The target was a Fur family transcriptional regulator from Anaerofustis, or possibly one domain of it: MEKLDVKEIIRSHGLKATPNRIAVYEYMLNSKEHPSAEMIKDHLNSLGNKFSLATVYNIIEAFLEKGVIIKVRDDENNMMRFDANTDFHVHIYNSETNEIIDYEDGEHTKFLEKKLKEIKKENNFGDEHKIVAEM

The starting design was an 84-residue minibinder: MKFRIEIASRDEVSISAELSISDDGEPRIRLYIADPEDPDEREIAAYLAGILLAALARSPDERVRRAARAAGPRFERIVRALRQ

Here is the predicted structure of the unmutated complex.
């Protein structure tokens, strides 16, 4: 498997590949924890960097705006977490442990992806989801 | 405790399923759909719930396993209702 060129990925989304952006994106790309902004800051600073939380948020905002990363909700802790994998995949969230796990079964994932492509119109995700069934 | 399964992609799909387990062990399944009138979105939500329950039936936590397995018959009733 070819090693990803982080600089070219960042540039392909319309952003300058500054050293700070490269460092944040490389960590996110290799992380399986779906990190928050604070987790990103703490990890990078443990390696000798001096990121402020504000700097990390500014990088994350640029990445979100340009589609470099996606946002993953943590409703229980009112915290935003982030994922560098922007391709279609499936998450399972455990509220007791605060873990967000990638579901790895490719057969189910391929079925879901195919079914979503069959949905023709854009989703109108206005205010809130509707609850269809509850038991 | 709660377990949520959801689709992650840049396309902002708003479909998920949740298993919650009360303090006395009672399971509850909730399906979240942006357009409940769309049968394809209903089918996706039901499929996600099935994946979640199957995964949780293999949990190392006995409380979770029991709740997931107990929710199966209730989930089947939900799926039948959604297909109408």
């Amino acid at each position: 498997m070819e090693k990803l060129d982080v600089k070219e990925i960042i540039r392909s989304h319309g952003l300058k590949a500054t050293p700070n952006r490269i460092a944040v994106y490389e960590y996110m790309l290799n992380s399986k924890e779906h990190p928050s902004a604070e987790m990103i800051k703490d990890h990078l600073n443990s390696l000798g960097n001096k990121f402020s939380l504000a700097t990390v948020y500014n990088i994350i905002e640029a990445f979100l705006e340009k589609g470099v990363i996606i946002k993953v909700r943590d409703d229980e802790n009112n915290m935003m977490r982030f994922d560098a994998n922007t391709d279609f995949h499936v998450h399972i969230y455990n509220s007791e442990t605060n873990e967000i796990i990638d579901y790895e079964d490719g057969e189910h994932t391929k079925f879901l992806e195919k079914k979503l492509k069959e949905i023709k119109k854009e989703n109108n995700f206005g205010d809130e989801h509707k609850i269809v069934a509850e038991m | 405790m709660k377990f949520r399964i959801e689709i992650a992609s840049r396309d902002e799909v708003s479909i998920s399923a949740e298993l919650s387990i009360s303090d006395d062990g009672e399971p509850r399944i909730r399906l979240y759909i942006a357009d409940p009138e769309d049968p394809d979105e209903r089918e996706i939500a039901a499929y996600l719930a099935g994946i979640l329950l199957a995964a949780l039936a293999r949990s190392p936590d006995e409380r979770v396993r029991r709740a997931a397995r107990a929710a199966g018959p209730r989930f089947e009733r939900i799926v039948r209702a959604l297909r109408q």

At the site, the binder's first strand paired with the target strand around His89 to Tyr93, and its third strand paired with the target's C-terminal strand. The binder's first helix lay against the target helix bearing His108, Phe111, Leu112, Lys115 and Leu116, while its second helix met target Ala133 and Met135. All structures and changes in binding described here were computed, and none was checked by measurement. At each step, a script made one or more swaps in the best design so far, called the baseline.

The first step changed binder Glu12 to Gln and Tyr32 to Ala. Glu12, in a loop, had grazed target Asn123 and Phe125, and Tyr32, on the third strand, had rested on target His129. The variant outperformed the start in silico and became the baseline. Gln12 made no lasting contact, Ala32 still reached target His129, and binder Glu41 and Ile44 gained packing against target Ile119. Removing a bulky ring may have let the chains settle together, although neither swap was tested alone.

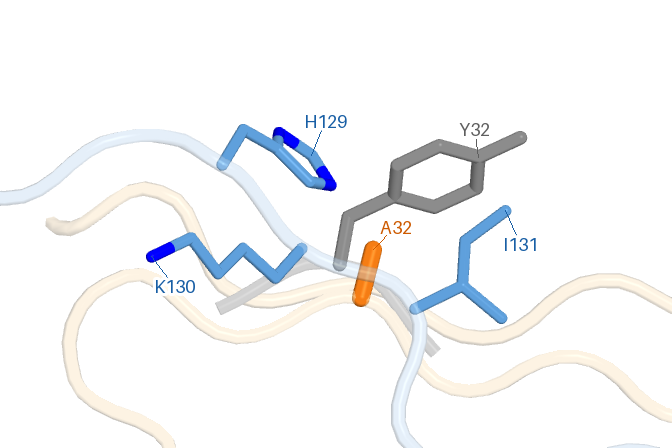
Binder Tyr32 to Ala, with the old side chain in gray, the new one in orange, and target His129, Lys130 and Ile131 in blue. These views use one predicted model apiece and draw its polar contacts as dashes; some don't hold up in repeat predictions, and the text doesn't count them.

The second step swapped binder Phe3 to Tyr and Arg30 to Asn. Phe3, on the first strand, had touched target Asn94, and Arg30, on the third, had formed a salt bridge with target Glu134. The result was inferior by the score and was dropped. Tyr3 kept its contact, but Asn30 only brushed target Ile131 and Val132, and binder Ile29 and Leu31 lost backbone hydrogen bonds to the target. The salt bridge may have helped hold those strands together.

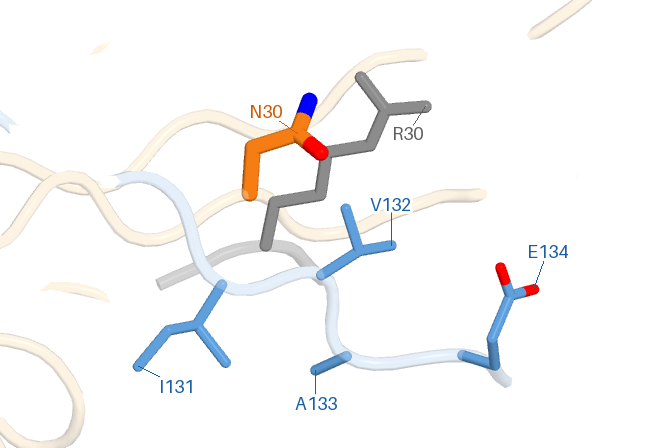
Binder Arg30 to Asn beside target Ile131, Val132 and Glu134.

The third step changed binder Ile5 to His, at a first-strand position that had packed against target Val90 and Ile92. This design underperformed badly in silico and was discarded. It could not be placed on the target with confidence, so its contacts were unknown. A polar ring was probably a poor match for this aliphatic patch.

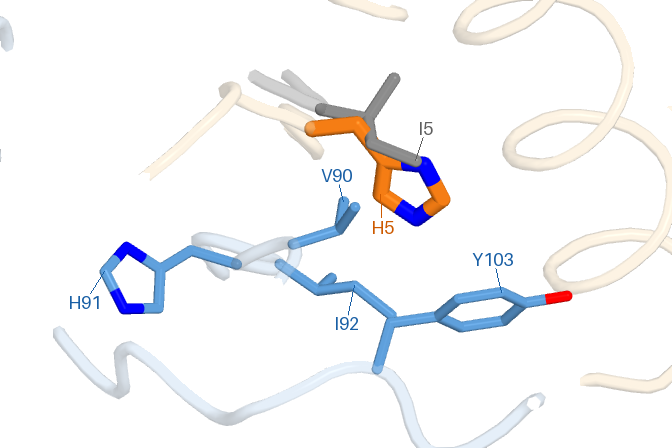
Binder Ile5 to His near target Val90, Ile92 and Tyr103.

In the fourth step, binder Arg10 went to Leu and Arg28 to His. Loop residue Arg10 had touched target Gly67 and hydrogen-bonded to Thr86, while Arg28, on the third strand, had paired with target Glu134. The variant was about level by the score, and the baseline stood. Leu10 lay against target Gly67, Ile70 and Thr86, and His28 bonded to the backbone of target Met135. The new interactions may have roughly repaid the lost ones.

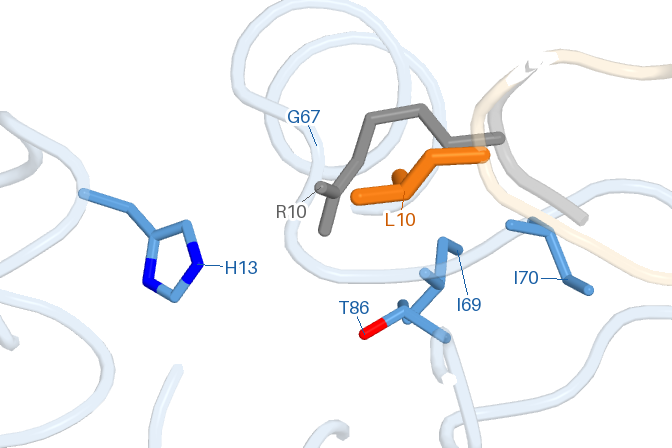
Binder Arg10 to Leu with target Gly67, Ile70 and Thr86.

The fifth step swapped binder Ser9 to Thr, in a loop where the serine had touched target Phe88. Performance in silico was essentially unchanged, and the swap was not kept. Thr9 only skimmed target Ile70 and Thr86, which suggested that its extra methyl group found little to pack against.

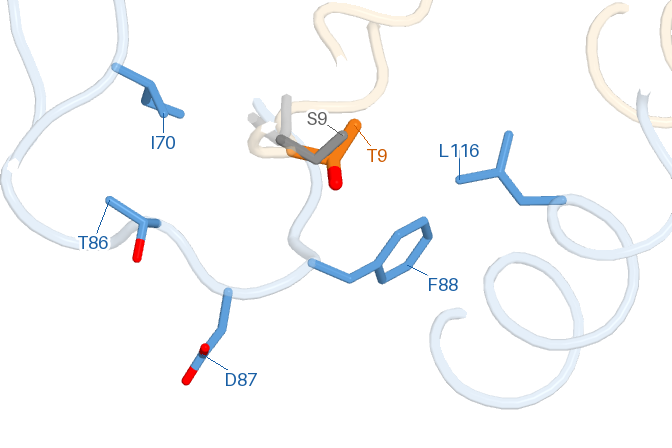
Binder Ser9 to Thr near target Ile70, Thr86 and Phe88.

The sixth step changed binder Ile44 to Trp. From the first helix, the isoleucine had contacted target Lys115, Leu116 and Ile119. The variant was far inferior by the score and was set aside. No reliable bound arrangement emerged, most likely because the indole was too large for the space between the helices.

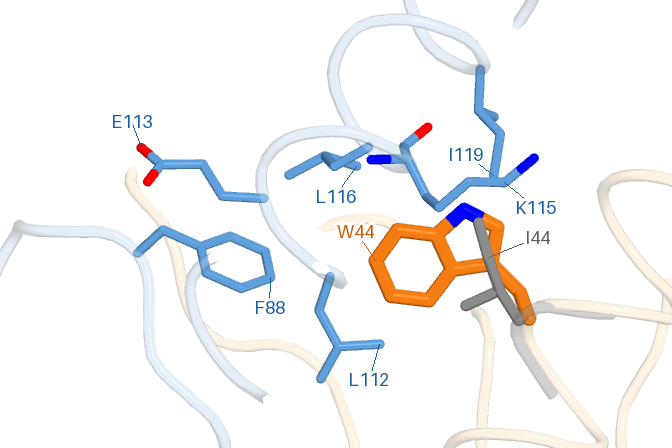
Binder Ile44 to Trp opposite target Leu112, Lys115, Leu116 and Ile119.

The seventh step returned binder Ala32 to Tyr and changed Tyr47 to Ile. Ala32 had touched target His129, while Tyr47, on the first helix, had nestled among target His108, Phe111 and Leu112 and hydrogen-bonded to His108. The pair underperformed by a wide margin in silico and was dropped. Tyr32 now met target Ile131, and Ile47 kept the hydrophobic partners but lost His108. Isoleucine lacks the reach and hydroxyl of tyrosine, a plausible cause, though the restored bulk at binder position 32 may have contributed.

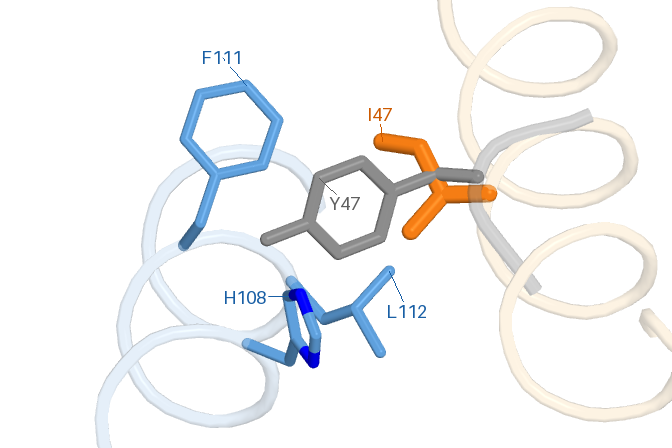
Binder Tyr47 to Ile with target His108, Phe111 and Leu112.

The eighth step swapped binder Glu6 to Met and Ala8 to His. Their backbones had paired with target His91 and His89, respectively, and Ala8 had packed against both histidines. The design was much inferior by the score, so the baseline remained. The pairing survived and His8 touched target Val72 and His91, but binder Arg4 lost its salt bridge to target Asp75 and its packing on Tyr93. A ring in place of a methyl group may have strained the fit of the first strand, though the swaps were not separated.

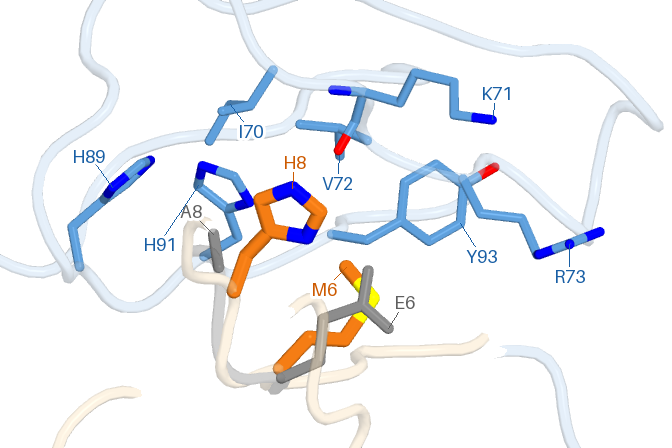
Binder Ala8 to His and Glu6 to Met beside target Val72, Arg73, His89 and His91.

In the ninth step, binder Ile44 went to Val and Arg83 to Gln. Ile44 had contacted target Lys115, Leu116 and Ile119, and Arg83, on the second helix, had made a salt bridge to target Glu107 and a hydrogen bond to His108. The variant roughly tied the baseline in silico and was not adopted. Val44 gave up only Ile119, and Gln83 kept the hydrogen bond. A slightly smaller aliphatic residue appeared acceptable between the helices, and the salt bridge seemed dispensable.

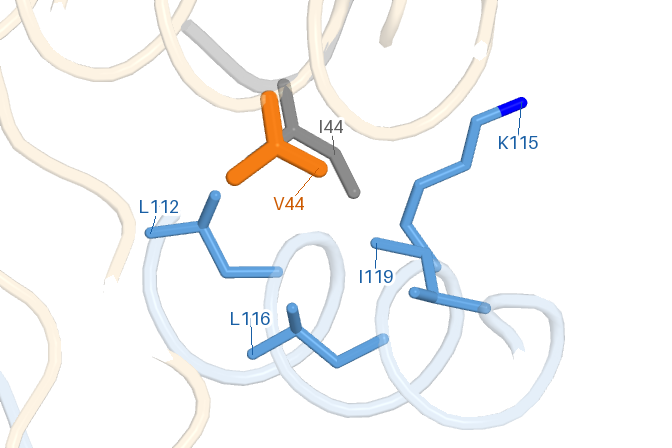
Binder Ile44 to Val opposite target Lys115, Leu116 and Ile119.

The tenth step changed binder Ile7 to Tyr and Asp35 to His. Ile7, on the first strand, had lain against target Phe88 and Leu116, whereas loop residue Asp35 had no regular partner. The result underperformed in silico and was discarded. Tyr7 kept the same neighbors, and His35 touched target Asn123 and hydrogen-bonded to Asp127. Fitting a larger, more polar side chain into a hydrophobic spot may have cost more than the loop gained, but either swap could have been responsible.

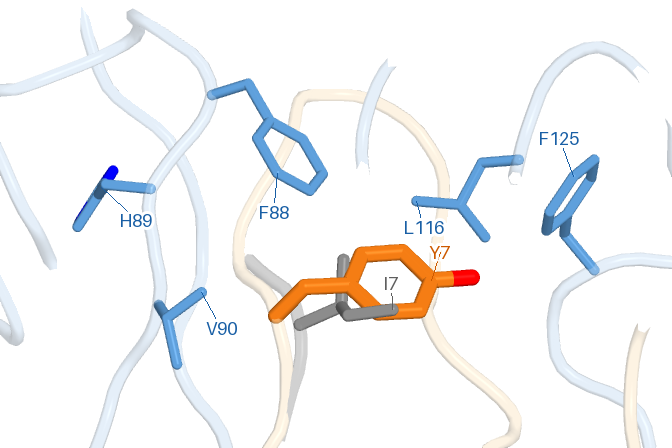
Binder Ile7 to Tyr among target Phe88, Val90 and Leu116.

The eleventh step swapped binder Ile33 to Leu and Arg83 to Leu. Ile33, on the third strand, had paired with the backbone of target Lys130 and touched Val132, and Arg83 had engaged target Glu107 and His108. The design was comparable by the score, leaving the baseline in place. Leu33 preserved the contacts of isoleucine, while Leu83 had no stable partner, again suggesting that the arginine added little.

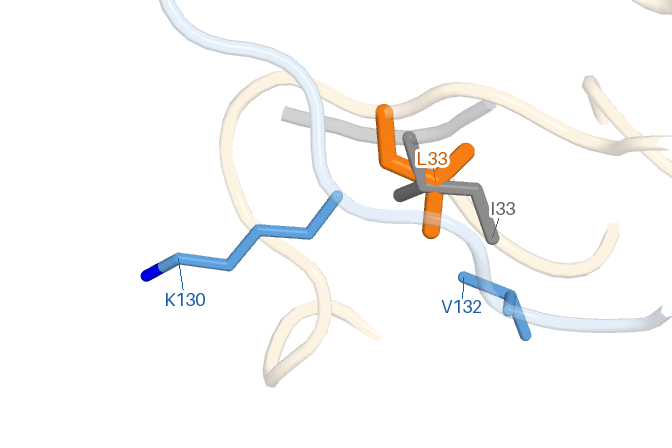
Binder Ile33 to Leu beside target Lys130 and Val132.

The twelfth step changed binder Ile33 to Ala and Ala55 to Ile. Ile33 had contacted target Lys130 and Val132, while Ala55, on the first helix, had made no consistent contact. The variant was superior by the score, and both swaps entered the baseline. Ala33 kept the backbone bond to Lys130, binder Leu31 took up packing on target Val132, and Ile55 reached target Tyr103. The gain may have come from a longer hydrophobic face on the helix, a less crowded strand, or both.

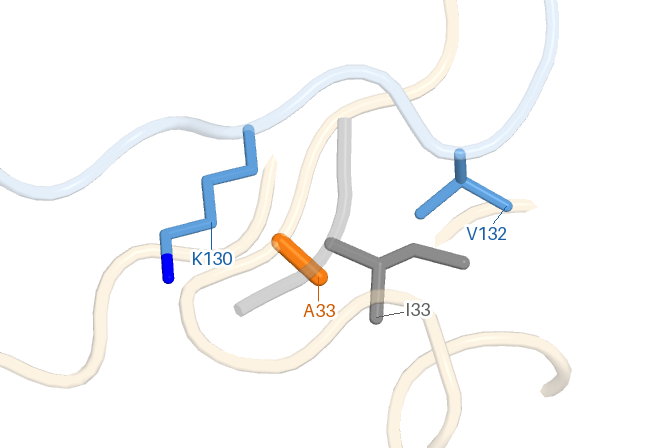
Binder Ile33 to Ala beside target Lys130 and Val132.

In the thirteenth step, binder Gln12 went to Thr and Arg42 to Thr. Gln12 had brushed target Asn124 and Phe125, and Arg42, on the first helix, had leaned on target Val132. The pair made no appreciable difference in silico and was not retained. Thr12 grazed target Leu116, and Thr42 scarcely reached Val132. Neither position seemed to carry much of the interface.

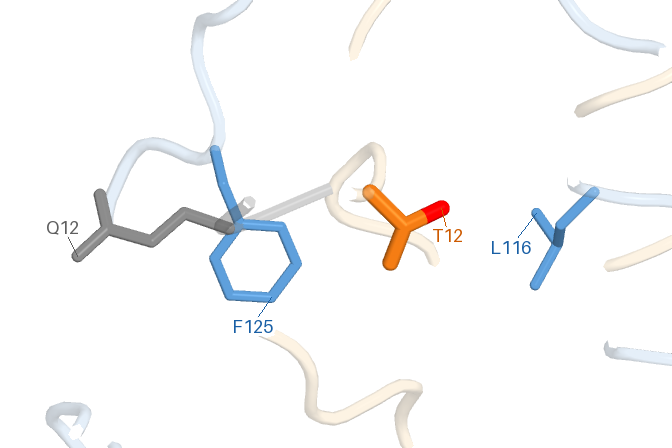
Binder Gln12 to Thr near target Leu116 and Phe125, with the old binder overlaid on the new pose.

The fourteenth step swapped binder Ser14 to Gly, at a loop position that had rested against target His129. This design outperformed the baseline in silico and replaced it. Gly14 formed a backbone hydrogen bond with target Gly126, and neighboring binder Val13 gained packing on target Phe125. Glycine can adopt backbone angles that other residues disfavor, and this freedom probably let the two loops fit together.

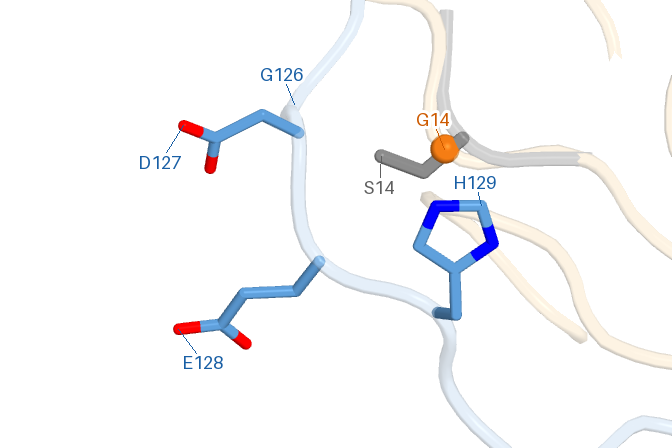
Binder Ser14 to Gly alongside target Gly126 through His129.

The fifteenth step changed binder Gln12 to His and Arg74 to Trp. Gln12 had made only glancing contacts, including with target Gly126 and Asp127, and Arg74, on the second helix, had packed against target Met135. The variant was inferior by the score and was dropped. Neither new residue held a contact, and binder Gly14 and Ser16 lost their hydrogen bonds to target Gly126 and His129. A disturbed loop or the lost methionine contact could have explained the decline.

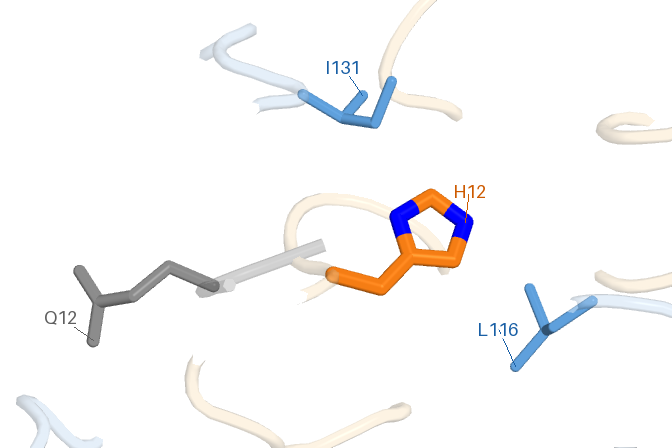
Binder Gln12 to His with target Leu116 and Ile131, the old binder superimposed on the new pose.

The sixteenth step swapped binder Ile29 to Arg and Ala34 to Trp. Ile29, on the third strand, had paired with the backbone of target Met135, and loop residue Ala34 had touched target Gly126. The design greatly underperformed in silico and was discarded. Arg29 kept the pairing and packed against Met135, while Trp34 met target Asn124, Phe125 and Lys130. However, binder Gly14 and Ser16 lost their hydrogen bonds, and binder Arg30 its salt bridge. The indole may have wedged the loops apart, and a charge in place of Ile29 may also have unsettled the binder's fold.

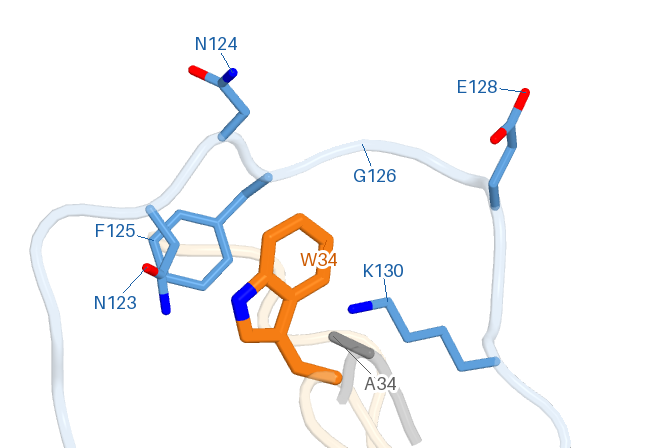
Binder Ala34 to Trp near target Asn124, Phe125, Gly126 and Lys130.

The seventeenth step changed binder Ile78 to Thr, where the second helix had contacted target Ala133 and Met135. The result was on a par with the baseline by the score and was not kept. Thr78 touched only Met135, so this position apparently tolerated a smaller, more polar residue.

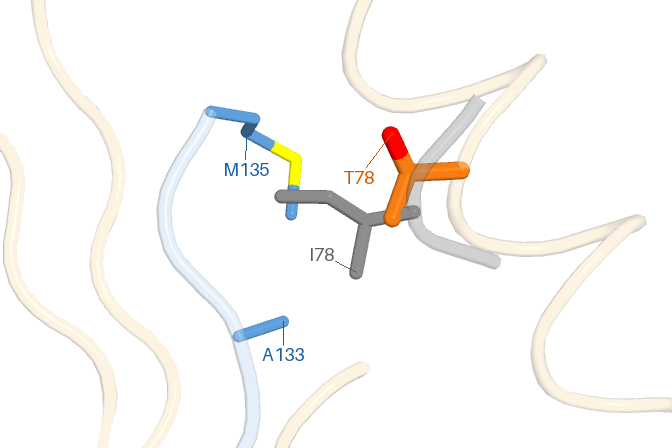
Binder Ile78 to Thr with target Ala133 and Met135.

In the eighteenth step, binder Phe3 went to Asp and Ile5 to Leu. Phe3 had rested on target Asn94, and Ile5 on target Val90 and Ile92. The pair underperformed in silico, and the baseline stood. Leu5 kept the same partners and Asp3 hydrogen-bonded to target Ser95, but binder Lys2 lost its backbone pairing with that serine, and binder Met1 left target Glu96. Aspartate is a poor strand former and leucine lacks the beta branch of isoleucine, so either may have loosened the end of the strand.

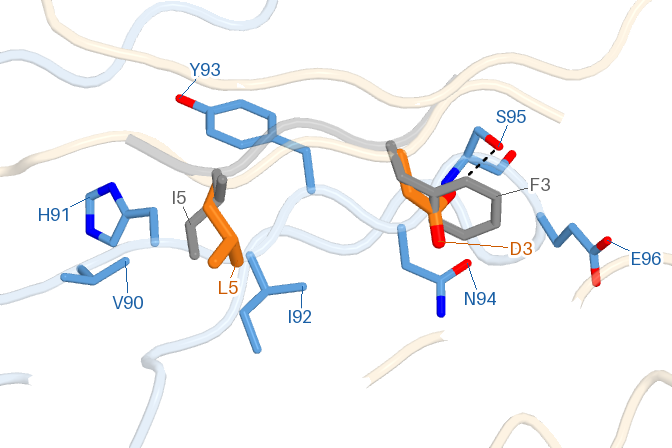
Binder Ile5 to Leu and Phe3 to Asp along target Val90, Ile92, Asn94 and Ser95.

The best design carried Glu12 to Gln, Ser14 to Gly, Tyr32 to Ala, Ile33 to Ala and Ala55 to Ile. It was far superior to the start by the score, and its interface was predicted with confidence.

Its sequence was: MKFRIEIASRDQVGISAELSISDDGEPRIRLAAADPEDPDEREIAAYLAGILLAILARSPDERVRRAARAAGPRFERIVRALRQ

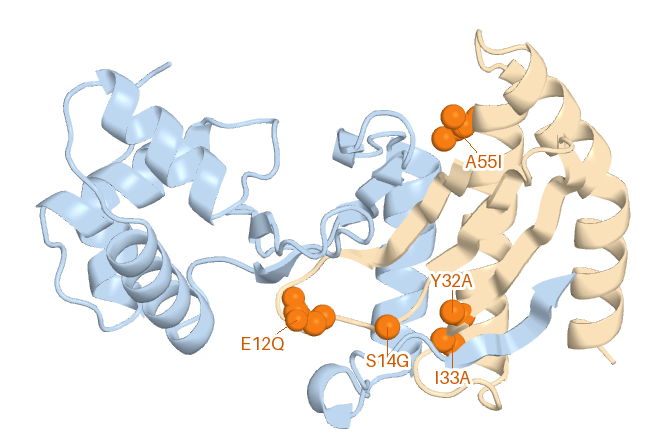
The whole final complex, with the target in pale blue, the binder in pale orange and the side chains that differ from the start as orange spheres.

Overall, the predictions favored a binder that paired with both target strands and covered the adjacent helix with closely fitting hydrophobic residues. On the binder's first strand, this meant aliphatic Ile5 against target Val90 and Ile92 and, on the less direct evidence of paired swaps, Phe3, Ile7 and a small Ala8. On the binder's first helix, it meant a medium aliphatic residue at position 44, Tyr47 reaching target His108, and Ile55 against target Tyr103, though the latter two were never varied alone.

Near target Gly126 to Val132, the predictions favored small binder residues: most clearly Gly14, and probably alanine at positions 32 to 34, with Arg30 nearby to pair with target Glu134. Binder positions 9, 10, 28, 42, 78 and 83 tolerated the swaps tried. The clearest changes to avoid were a polar ring at binder position 5 and a large aromatic at 44. Designs that added bulk at binder positions 8, 32 or 34 alongside another swap also fared much worse, even when they gained new contacts.